The target is a putative enzyme related to lactoylglutathione lyase.

Target sequence: MLKDIAITPMYVTDQDAALEFYVKRLGFAVDTDVDLGNMRWLTVALPSAPKRMVLLQRIGDTTATGSEETAERLRELTELGTTSWMILESDDVDAEHERLRKAGVEITEEPTTRPYGRDMAVRDPFGNQIRITQYLSE

Starting minibinder sequence: VSEGDLAAFALSQSVIAAVAPLMIVLRDSRKEDRTGELRPLQEELIATKRVLFATLDEGGDVETALARVRAAGAVLNRALAPVKRRNHQ

Modelled complex:
């Protein structure tokens, strides 16, 4: 029986800028940060779910992207918001909105009531789309 | 983007995915209060991964390099086994 999703990648162009966003703005914690020479293995996870990791994978490491031409194409697609996205859950999306607004995060959709609950959308500094959803309580 | 570029990208992603479980083994080993005992094994695992990624970048024999990473990971994982059962997360 399959148990869990352990690691999912997200493409970033600058891993230190990614930590500034994911750790300091969104409240992730660093899980693993290891220098493998021509690749930095960098995972983050929410403290509430430390076994569900996001690999912040750098575009532009030729090892990770194969070639500069592929890296440039991937960079362009990521800026358009088409390569990586995630949905995060919160118990209070309006409180998240106010905190993220004050932190200067780019908000692309204000908190809105939906049939399933209430959600908002932001972008990370690289163009990746992040939805924050408060589902209806049962 | 050429077929050769796409093949290189696909190989890179396959190598990264193959290394991921062994990064989890390394992560778990770092949570133990046996760090002094495990440090040489952790350092060997990291060293083999650095060689793997250099080999990938140079177009070398990735399969042999990956086998060495897996061997180092098995040694570290075997050293962890009794301690992993005591650490619930």
């Amino acid at each position: 029986m399959l148990k869990d999703i352990a690691i999912t990648p997200m493409y970033v162009t600058d891993q230190d800028a990614a930590l500034e966003f994911y750790v300091k703005r969104l409240g992730f914690a660093v899980d693993t940060d290891v220098d493998l020479g021509n690749m930095r293995w960098l995972t983050v996870a929410l403290p509430s779910a430390p076994k569900r990791m996001v690999l912040l994978q750098r575009i532009g490491d030729t090892t990770a992207t194969g070639s500069e031409e592929t890296a440039e194409r991937l960079r362009e697609l990521t800026e358009l918001g088409t390569t990586s996205w995630m949905i995060l859950e919160s118990d209070d999306v309006d409180a998240e909105h106010e905190r993220l607004r004050k932190a200067g995060v780019e908000i692309t959709e204000e908190p809105t009531t939906r049939p399933y609950g209430r959600d908002m959308a932001v972008r990370d500094p690289f163009g990746n789309q992040i939805r924050i959803t408060q589902y209806l309580s049962e | 983007v050429s077929e050769g570029d796409l093949a290189a990208f696909a190989l890179s992603q396959s190598v990264i995915a193959a290394v991921a479980p062994l990064m989890i083994v390394l992560r778990d080993s770092r949570k133990e209060d046996r760090t002094g005992e495990l440090r040489p094994l952790q350092e060997e695992l990291i060293a083999t991964k650095r060689v793997l990624f250099a080999t990938l970048d140079e177009g070398g024999d990735v399969e042999t390099a990956l086998a060495r990473v897996r061997a180092a990971g098995a040694v570290l994982n075997r050293a962890l086994a009794p301690v992993k059962r005591r650490n619930h997360q």

All structures and binding outcomes here are computed, so experiments might show something different.

## Round 1: D5Q/F9L/S12L

Modeling suggests that with D5Q/F9L/S12L the binder loses much of its affinity. All three sit on helix 1 of the parent, the best design so far. D5 lies against target S67, F9 covers target T65, T70 and L74, and S12 hydrogen bonds to the backbone of target T63. The variant cannot be placed reliably, and no single substitution can be blamed.

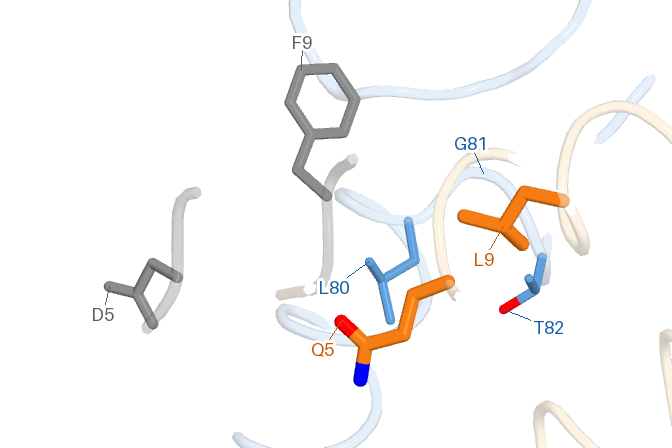
F9L and D5Q near target L80, G81 and T82, with the parent laid onto the new pose (old side chains gray, new ones orange, target residues blue). Dashes in these pictures mark polar contacts in a single prediction; only those that persist from model to model count as bonds in the text.

## Round 2: D5V

The predicted effect of D5V on binding is strongly unfavorable. D5 sits near the like charge of target E69, yet removing that charge leaves the binder without a dependable docking position. Valine's poor fit to helices may matter, but the contacts do not explain the loss.

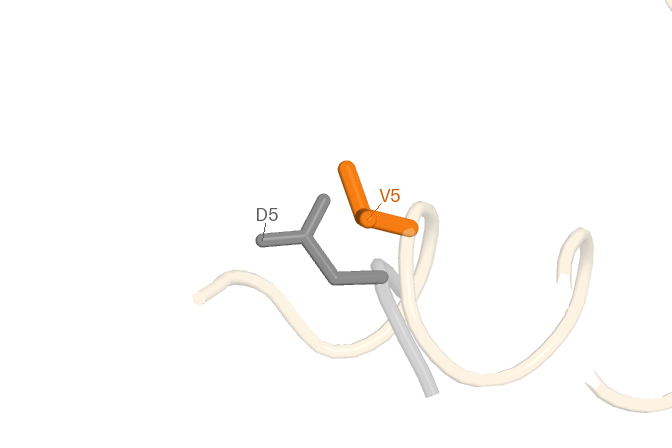
D5V, with the parent laid onto the new pose and no target residue close enough to draw.

## Round 3: L11Y

As a variant of the parent, L11Y is predicted to be a stronger binder. Neither residue at this helix 1 position makes steady contact with the target, and binder I16 even loses its contact with target W41, so the benefit is presumably indirect. L11Y is carried forward.

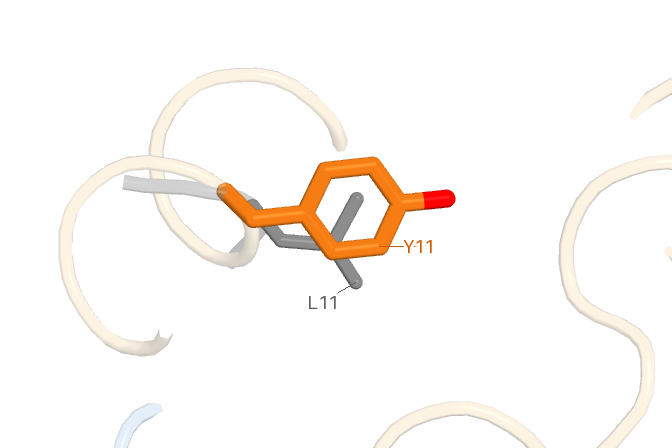
L11Y, with no target residue close enough to draw.

## Round 4: F9Q/M23Y/F53D

F9Q/M23Y/F53D leaves the binder's modelled hold on the target far looser than the parent's. In the parent, F9 meets target T70 and L74, M23 meets target V34, L36 and W41, and F53 on helix 2 covers target L36 and M39. The variant has no trustworthy placement. Making both phenylalanines polar plausibly costs hydrophobic burial, though M23Y may contribute too.

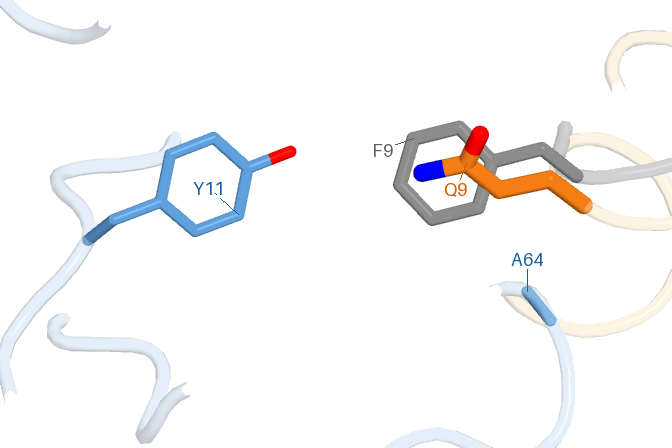
F9Q near target Y11 and A64, with the parent laid onto the new pose.

## Round 5: A8S/M23F/I24Y

Due to A8S/M23F/I24Y, the predicted interaction is severely undermined. These helix 1 positions keep their partners: S8 grazes target G66, F23 meets target V34, L36 and W41, and Y24 meets target I7 and M53. However, binder R27 stops resting against target D31 and M53, and binder R50 loses its salt bridge to target D35. The larger rings may prop this end of the interface apart.

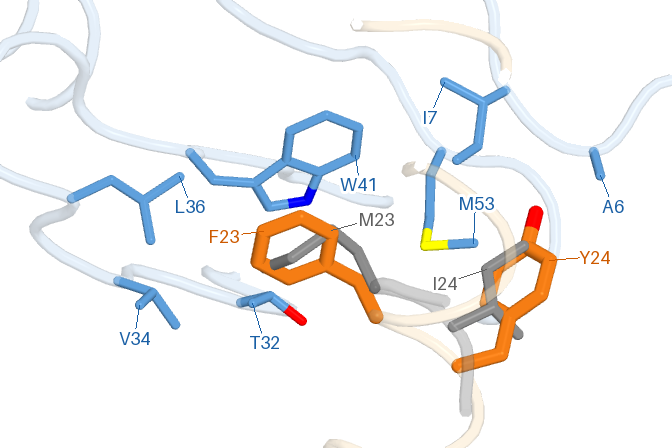
M23F and I24Y among target I7, V34, L36, W41 and M53.

## Round 6: R27H

Modeling suggests that R27H costs the binder a great deal of affinity. From helix 1, R27 forms a salt bridge with target D31, hydrogen bonds to the backbone of target P50 and lies along target M53. Histidine, shorter and mostly neutral, probably cannot do all these jobs, and no convincing complex emerges.

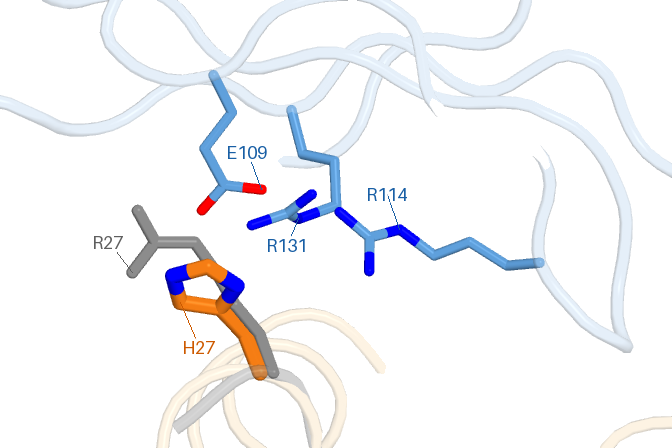
R27H near target E109, R114 and R131, with the parent laid onto the new pose.

## Round 7: F9T/S12T

For F9T/S12T, the computed effect on binding is highly unfavorable. The parent's F9 rests on target T70 and L74, while S12 only skims target T63 and T65. The variant's position is uncertain. Threonine may be too short to reach target L74, and two β-branched residues a turn apart could also weaken helix 1.

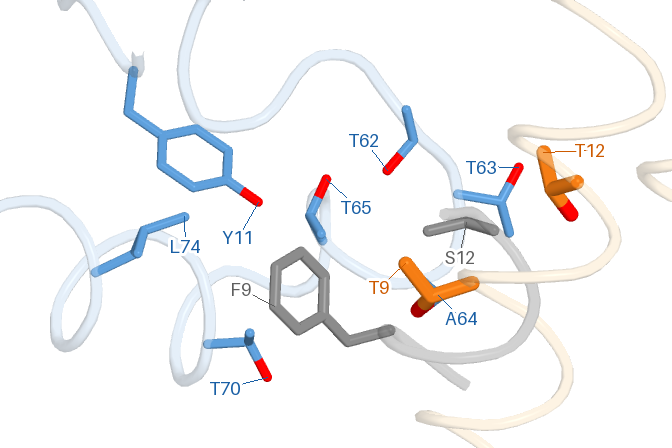
F9T and S12T beside target T63, T65, T70 and L74.

## Round 8: A7E/A54R

The A7E/A54R variant is expected to bind more strongly than the parent. Position 7 on helix 1 has no lasting target contact, and position 54 on helix 2 just brushes target N38, both before and after.

Elsewhere, binder A8 gains contact with target G66, binder I16 regains target W41, and binder D57 gains a hydrogen bond to target T63. Binder V1, Q13 and F53 lose hydrogen bonds, so the contacts offer no simple explanation. Both substitutions are carried forward.

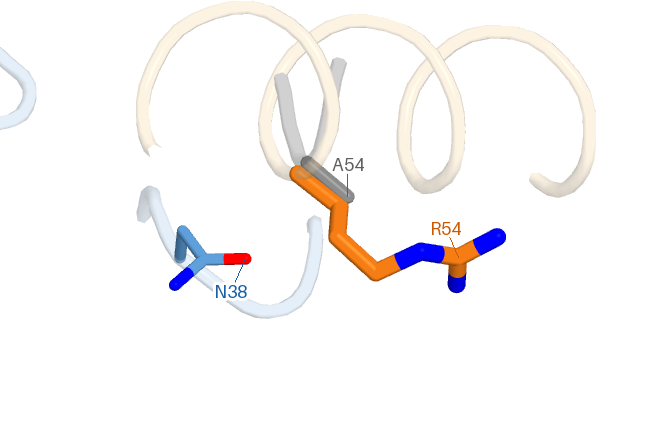
A54R beside target N38.

## Round 9: R50S/F53L/D57T

R50S/F53L/D57T leaves the predicted grip on the target much looser. Along the parent's helix 2, R50 pairs with target D35 through a salt bridge and a backbone hydrogen bond, F53 covers target L36 and M39, and D57 hydrogen bonds to target T62 and T63. The replacements probably lack the reach or charge to maintain these contacts, and the model finds no reliable arrangement.

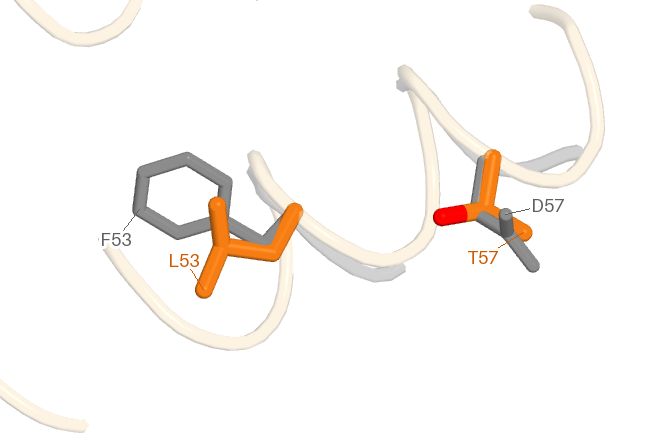
F53L and D57T, with the parent laid onto the new pose and no target residue near enough to draw.

## Round 10: K84I

With K84I, the modelled interaction is essentially undisturbed. Position 84 lies on helix 3, where neither side chain steadily touches the target. Binder F53 picks up contact with target T63 to no clear benefit, and the parent keeps K84.

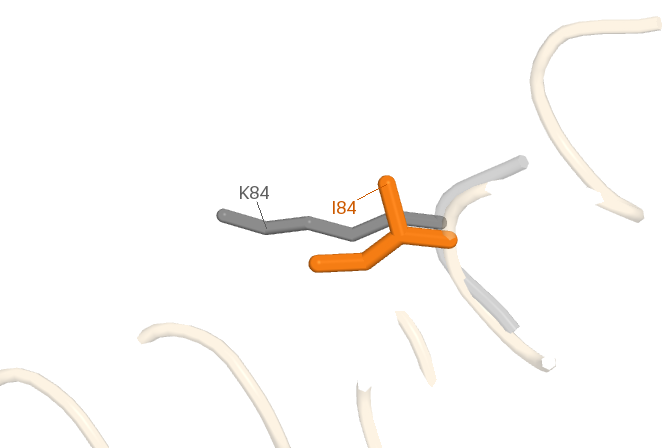
K84I, with no target residue near enough to draw.

## Round 11: I16Y

Modeling points to a large loss of affinity upon I16Y. I16 projects from the middle of helix 1 into a nonpolar patch formed by target M39, W41 and A64. Tyrosine is likely too bulky for this spot, or its hydroxyl too polar, and the variant cannot be docked with confidence.

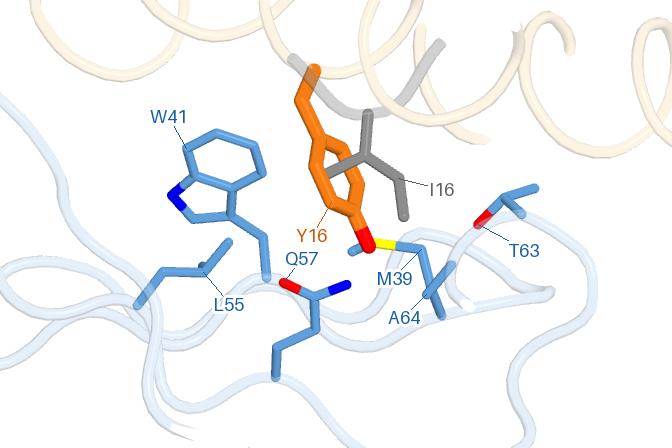
I16Y among target M39, W41, L55, Q57, T63 and A64.

## Round 12: F9L/S12R/K49V

The predicted effect of F9L/S12R/K49V is favorable for binding. L9 keeps the phenylalanine's contacts with target T65, T70 and L74. Whereas S12 touches target A64, R12 extends along target T62, T63 and G66 and hydrogen bonds to the T62 backbone, though binder D57 gives up its bond to that residue.

On helix 2, V49 meets target L36 just as lysine does, and an uncharged side chain may suit that hydrophobic neighbor better. This round cannot apportion the credit, and all three are carried forward.

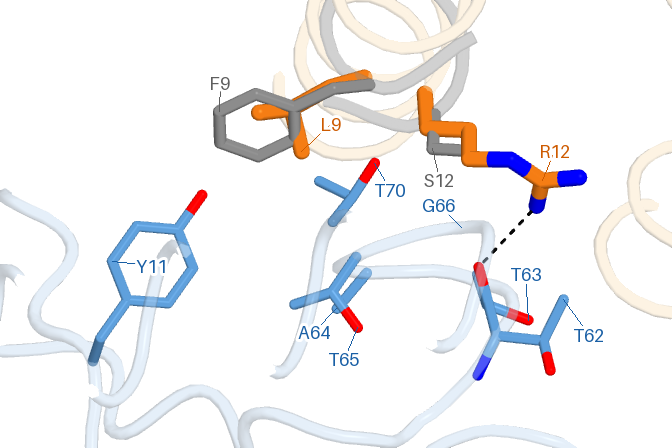
F9L and S12R beside target T62, T63, T65, G66 and T70.

## Round 13: V1K/L56N

Compared with the parent, V1K/L56N is a far weaker binder in the model. The N-terminal V1 nestles against target E69 and R73, with its backbone hydrogen bonded to E69. K1 holds none of this, although its charge complements the glutamate. On helix 2, N56 loses the leucine's faint touch on target T63, and neighboring D57 also loses contacts there. Either site could be responsible.

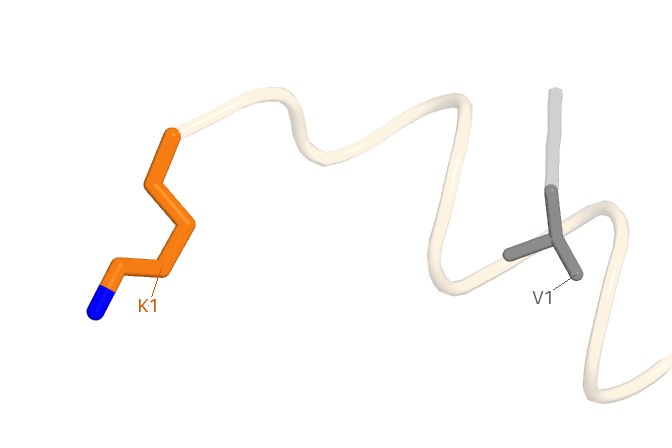
V1K, with the parent laid onto the new pose and no target residue in drawing range.

## Round 14: D5E/I16E/L56A

Due to D5E/I16E/L56A, the computed interaction is greatly weakened. E5 remains near the like charge of target E69, A56 has no steady contact, and binder V1 lets go of target E69 and R73. E16 hydrogen bonds to the backbone of target T63 and A64 but abandons target M39 and W41. The new bonds may not repay the cost of putting a charge in a nonpolar patch.

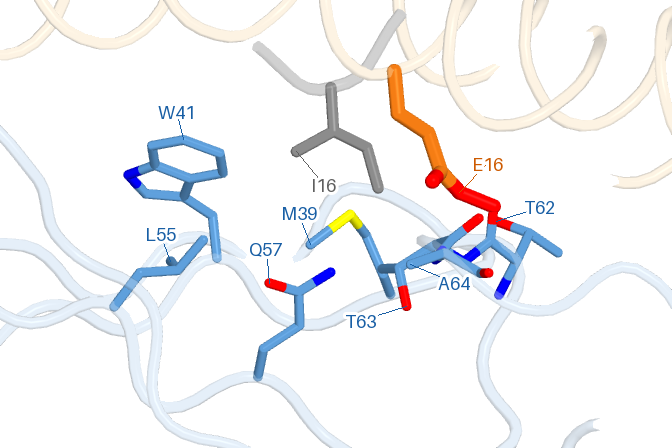
I16E among target M39, W41, T63 and A64.

## Round 15: A20I/R27Y

Modeling suggests that affinity falls sharply with A20I/R27Y. The small A20 on helix 1 sits against target W41, where isoleucine may crowd the ring. Tyrosine cannot reproduce R27's salt bridge to target D31. As with R27H, the binding mode becomes uncertain, consistent with a need for arginine here.

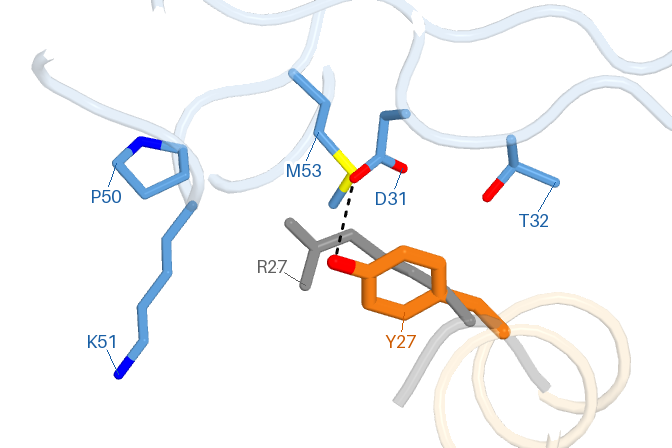
R27Y beside target D31, T32, P50, K51 and M53.

## Round 16: V1R/A20M

For V1R/A20M, the expected effect on binding is very unfavorable. R1, like K1, loses the valine's contacts with target E69 and R73, perhaps because R73 repels a positive side chain. M20 keeps target W41 and reaches target I7, but binder M23 comes off target V34, so the added bulk may displace a neighbor.

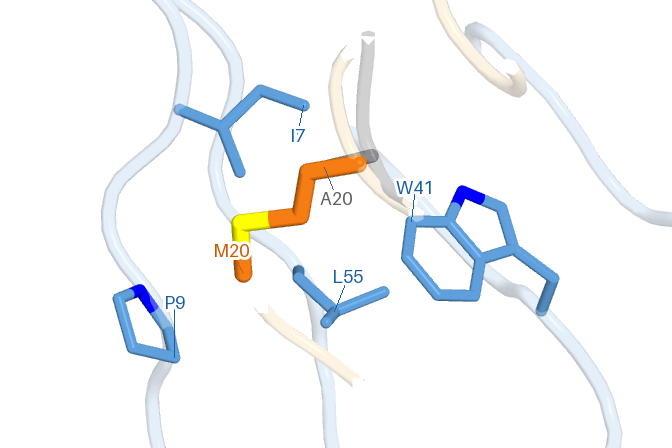
A20M among target I7, P9, W41 and L55.

## Round 17: L9F/R12S

As a variant of the parent, L9F/R12S is predicted to bind about equally well. The restored F9 lies against target S67, T70, A71 and L74, and S12 touches target T63 and A64 without the arginine's bond to target T62.

Of the round 12 substitutions, only K49V remains in this variant, which points to it as the likely main source of that gain. The parent keeps L9 and R12.

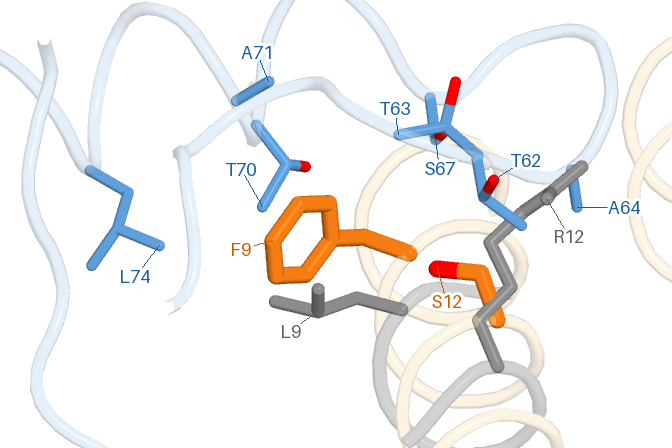
L9F and R12S beside target T62, T63, A64, S67, T70, A71 and L74.

## Round 18: D5S/I16M/D57E

D5S/I16M/D57E leaves the modelled hold much looser than the parent's. S5 only grazes target S67, E69 and T70. M16 retains target M39 and W41 but loses T63 and A64. E57 hydrogen bonds to target T62 and T63 but lacks the aspartate's bond to target N38. Binder R12 also shifts off target T62 and T63, so a poorer fit along this stretch may explain the result.

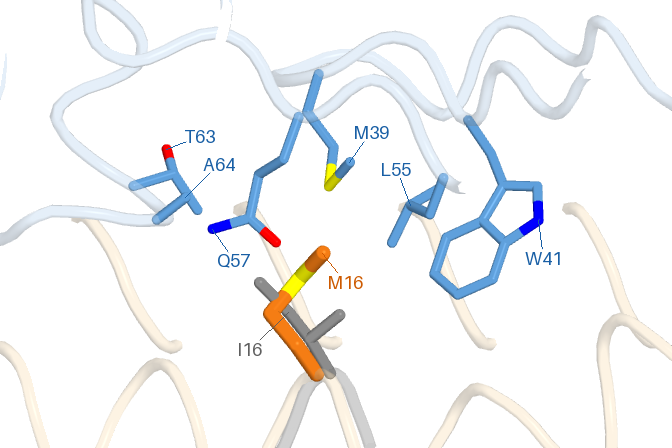
I16M among target M39, W41, T63 and A64.

## What this target wants

The best design is the one from round 12. It carries A7E/F9L/L11Y/S12R/K49V/A54R and is predicted to bind far better than the start, with a confidently modelled interface.

Final sequence: VSEGDLEALAYRQSVIAAVAPLMIVLRDSRKEDRTGELRPLQEELIATVRVLFRTLDEGGDVETALARVRAAGAVLNRALAPVKRRNHQ

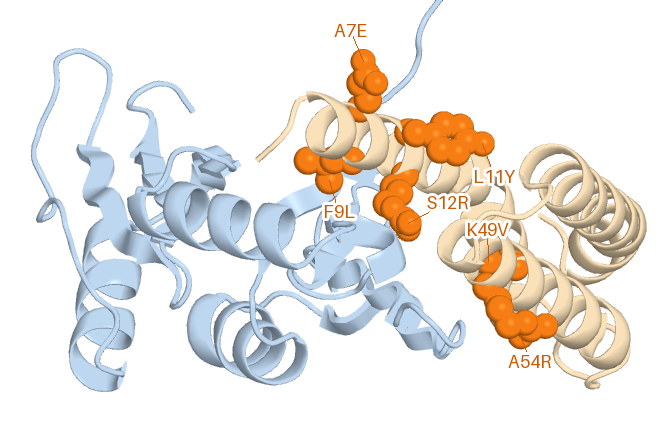
The final complex, with the target pale blue, the binder pale orange and side chains that differ from the start as orange spheres.

The predictions favor a closely fitted hydrophobic center. On helix 1, binder I16, A20 and M23 surround target W41, while I24 meets target I7 and M53. On helix 2, binder I46, V49 and F53 cover target V34, L36 and M39, with valine apparently preferable to lysine at 49.

Around that center, they favor keeping specific polar partners: binder R27 for target D31, R50 for target D35, Q13 for target Q57, and D57 for target N38 and T63. Binder positions 9 and 12 do about equally well as leucine with arginine or phenylalanine with serine, and valine suits position 1. Positions with little direct contact can help too, as L11Y and A7E/A54R suggest.

The clearest substitutions to avoid are D5V, I16Y and R27H, each predicted to be very damaging alone. Less certainly, because they come in combinations, the predictions disfavor a positive side chain at binder position 1, polar residues at 9, 16 or 53, extra bulk at 20, 23 and 24, and trimming the side chains that anchor helix 2.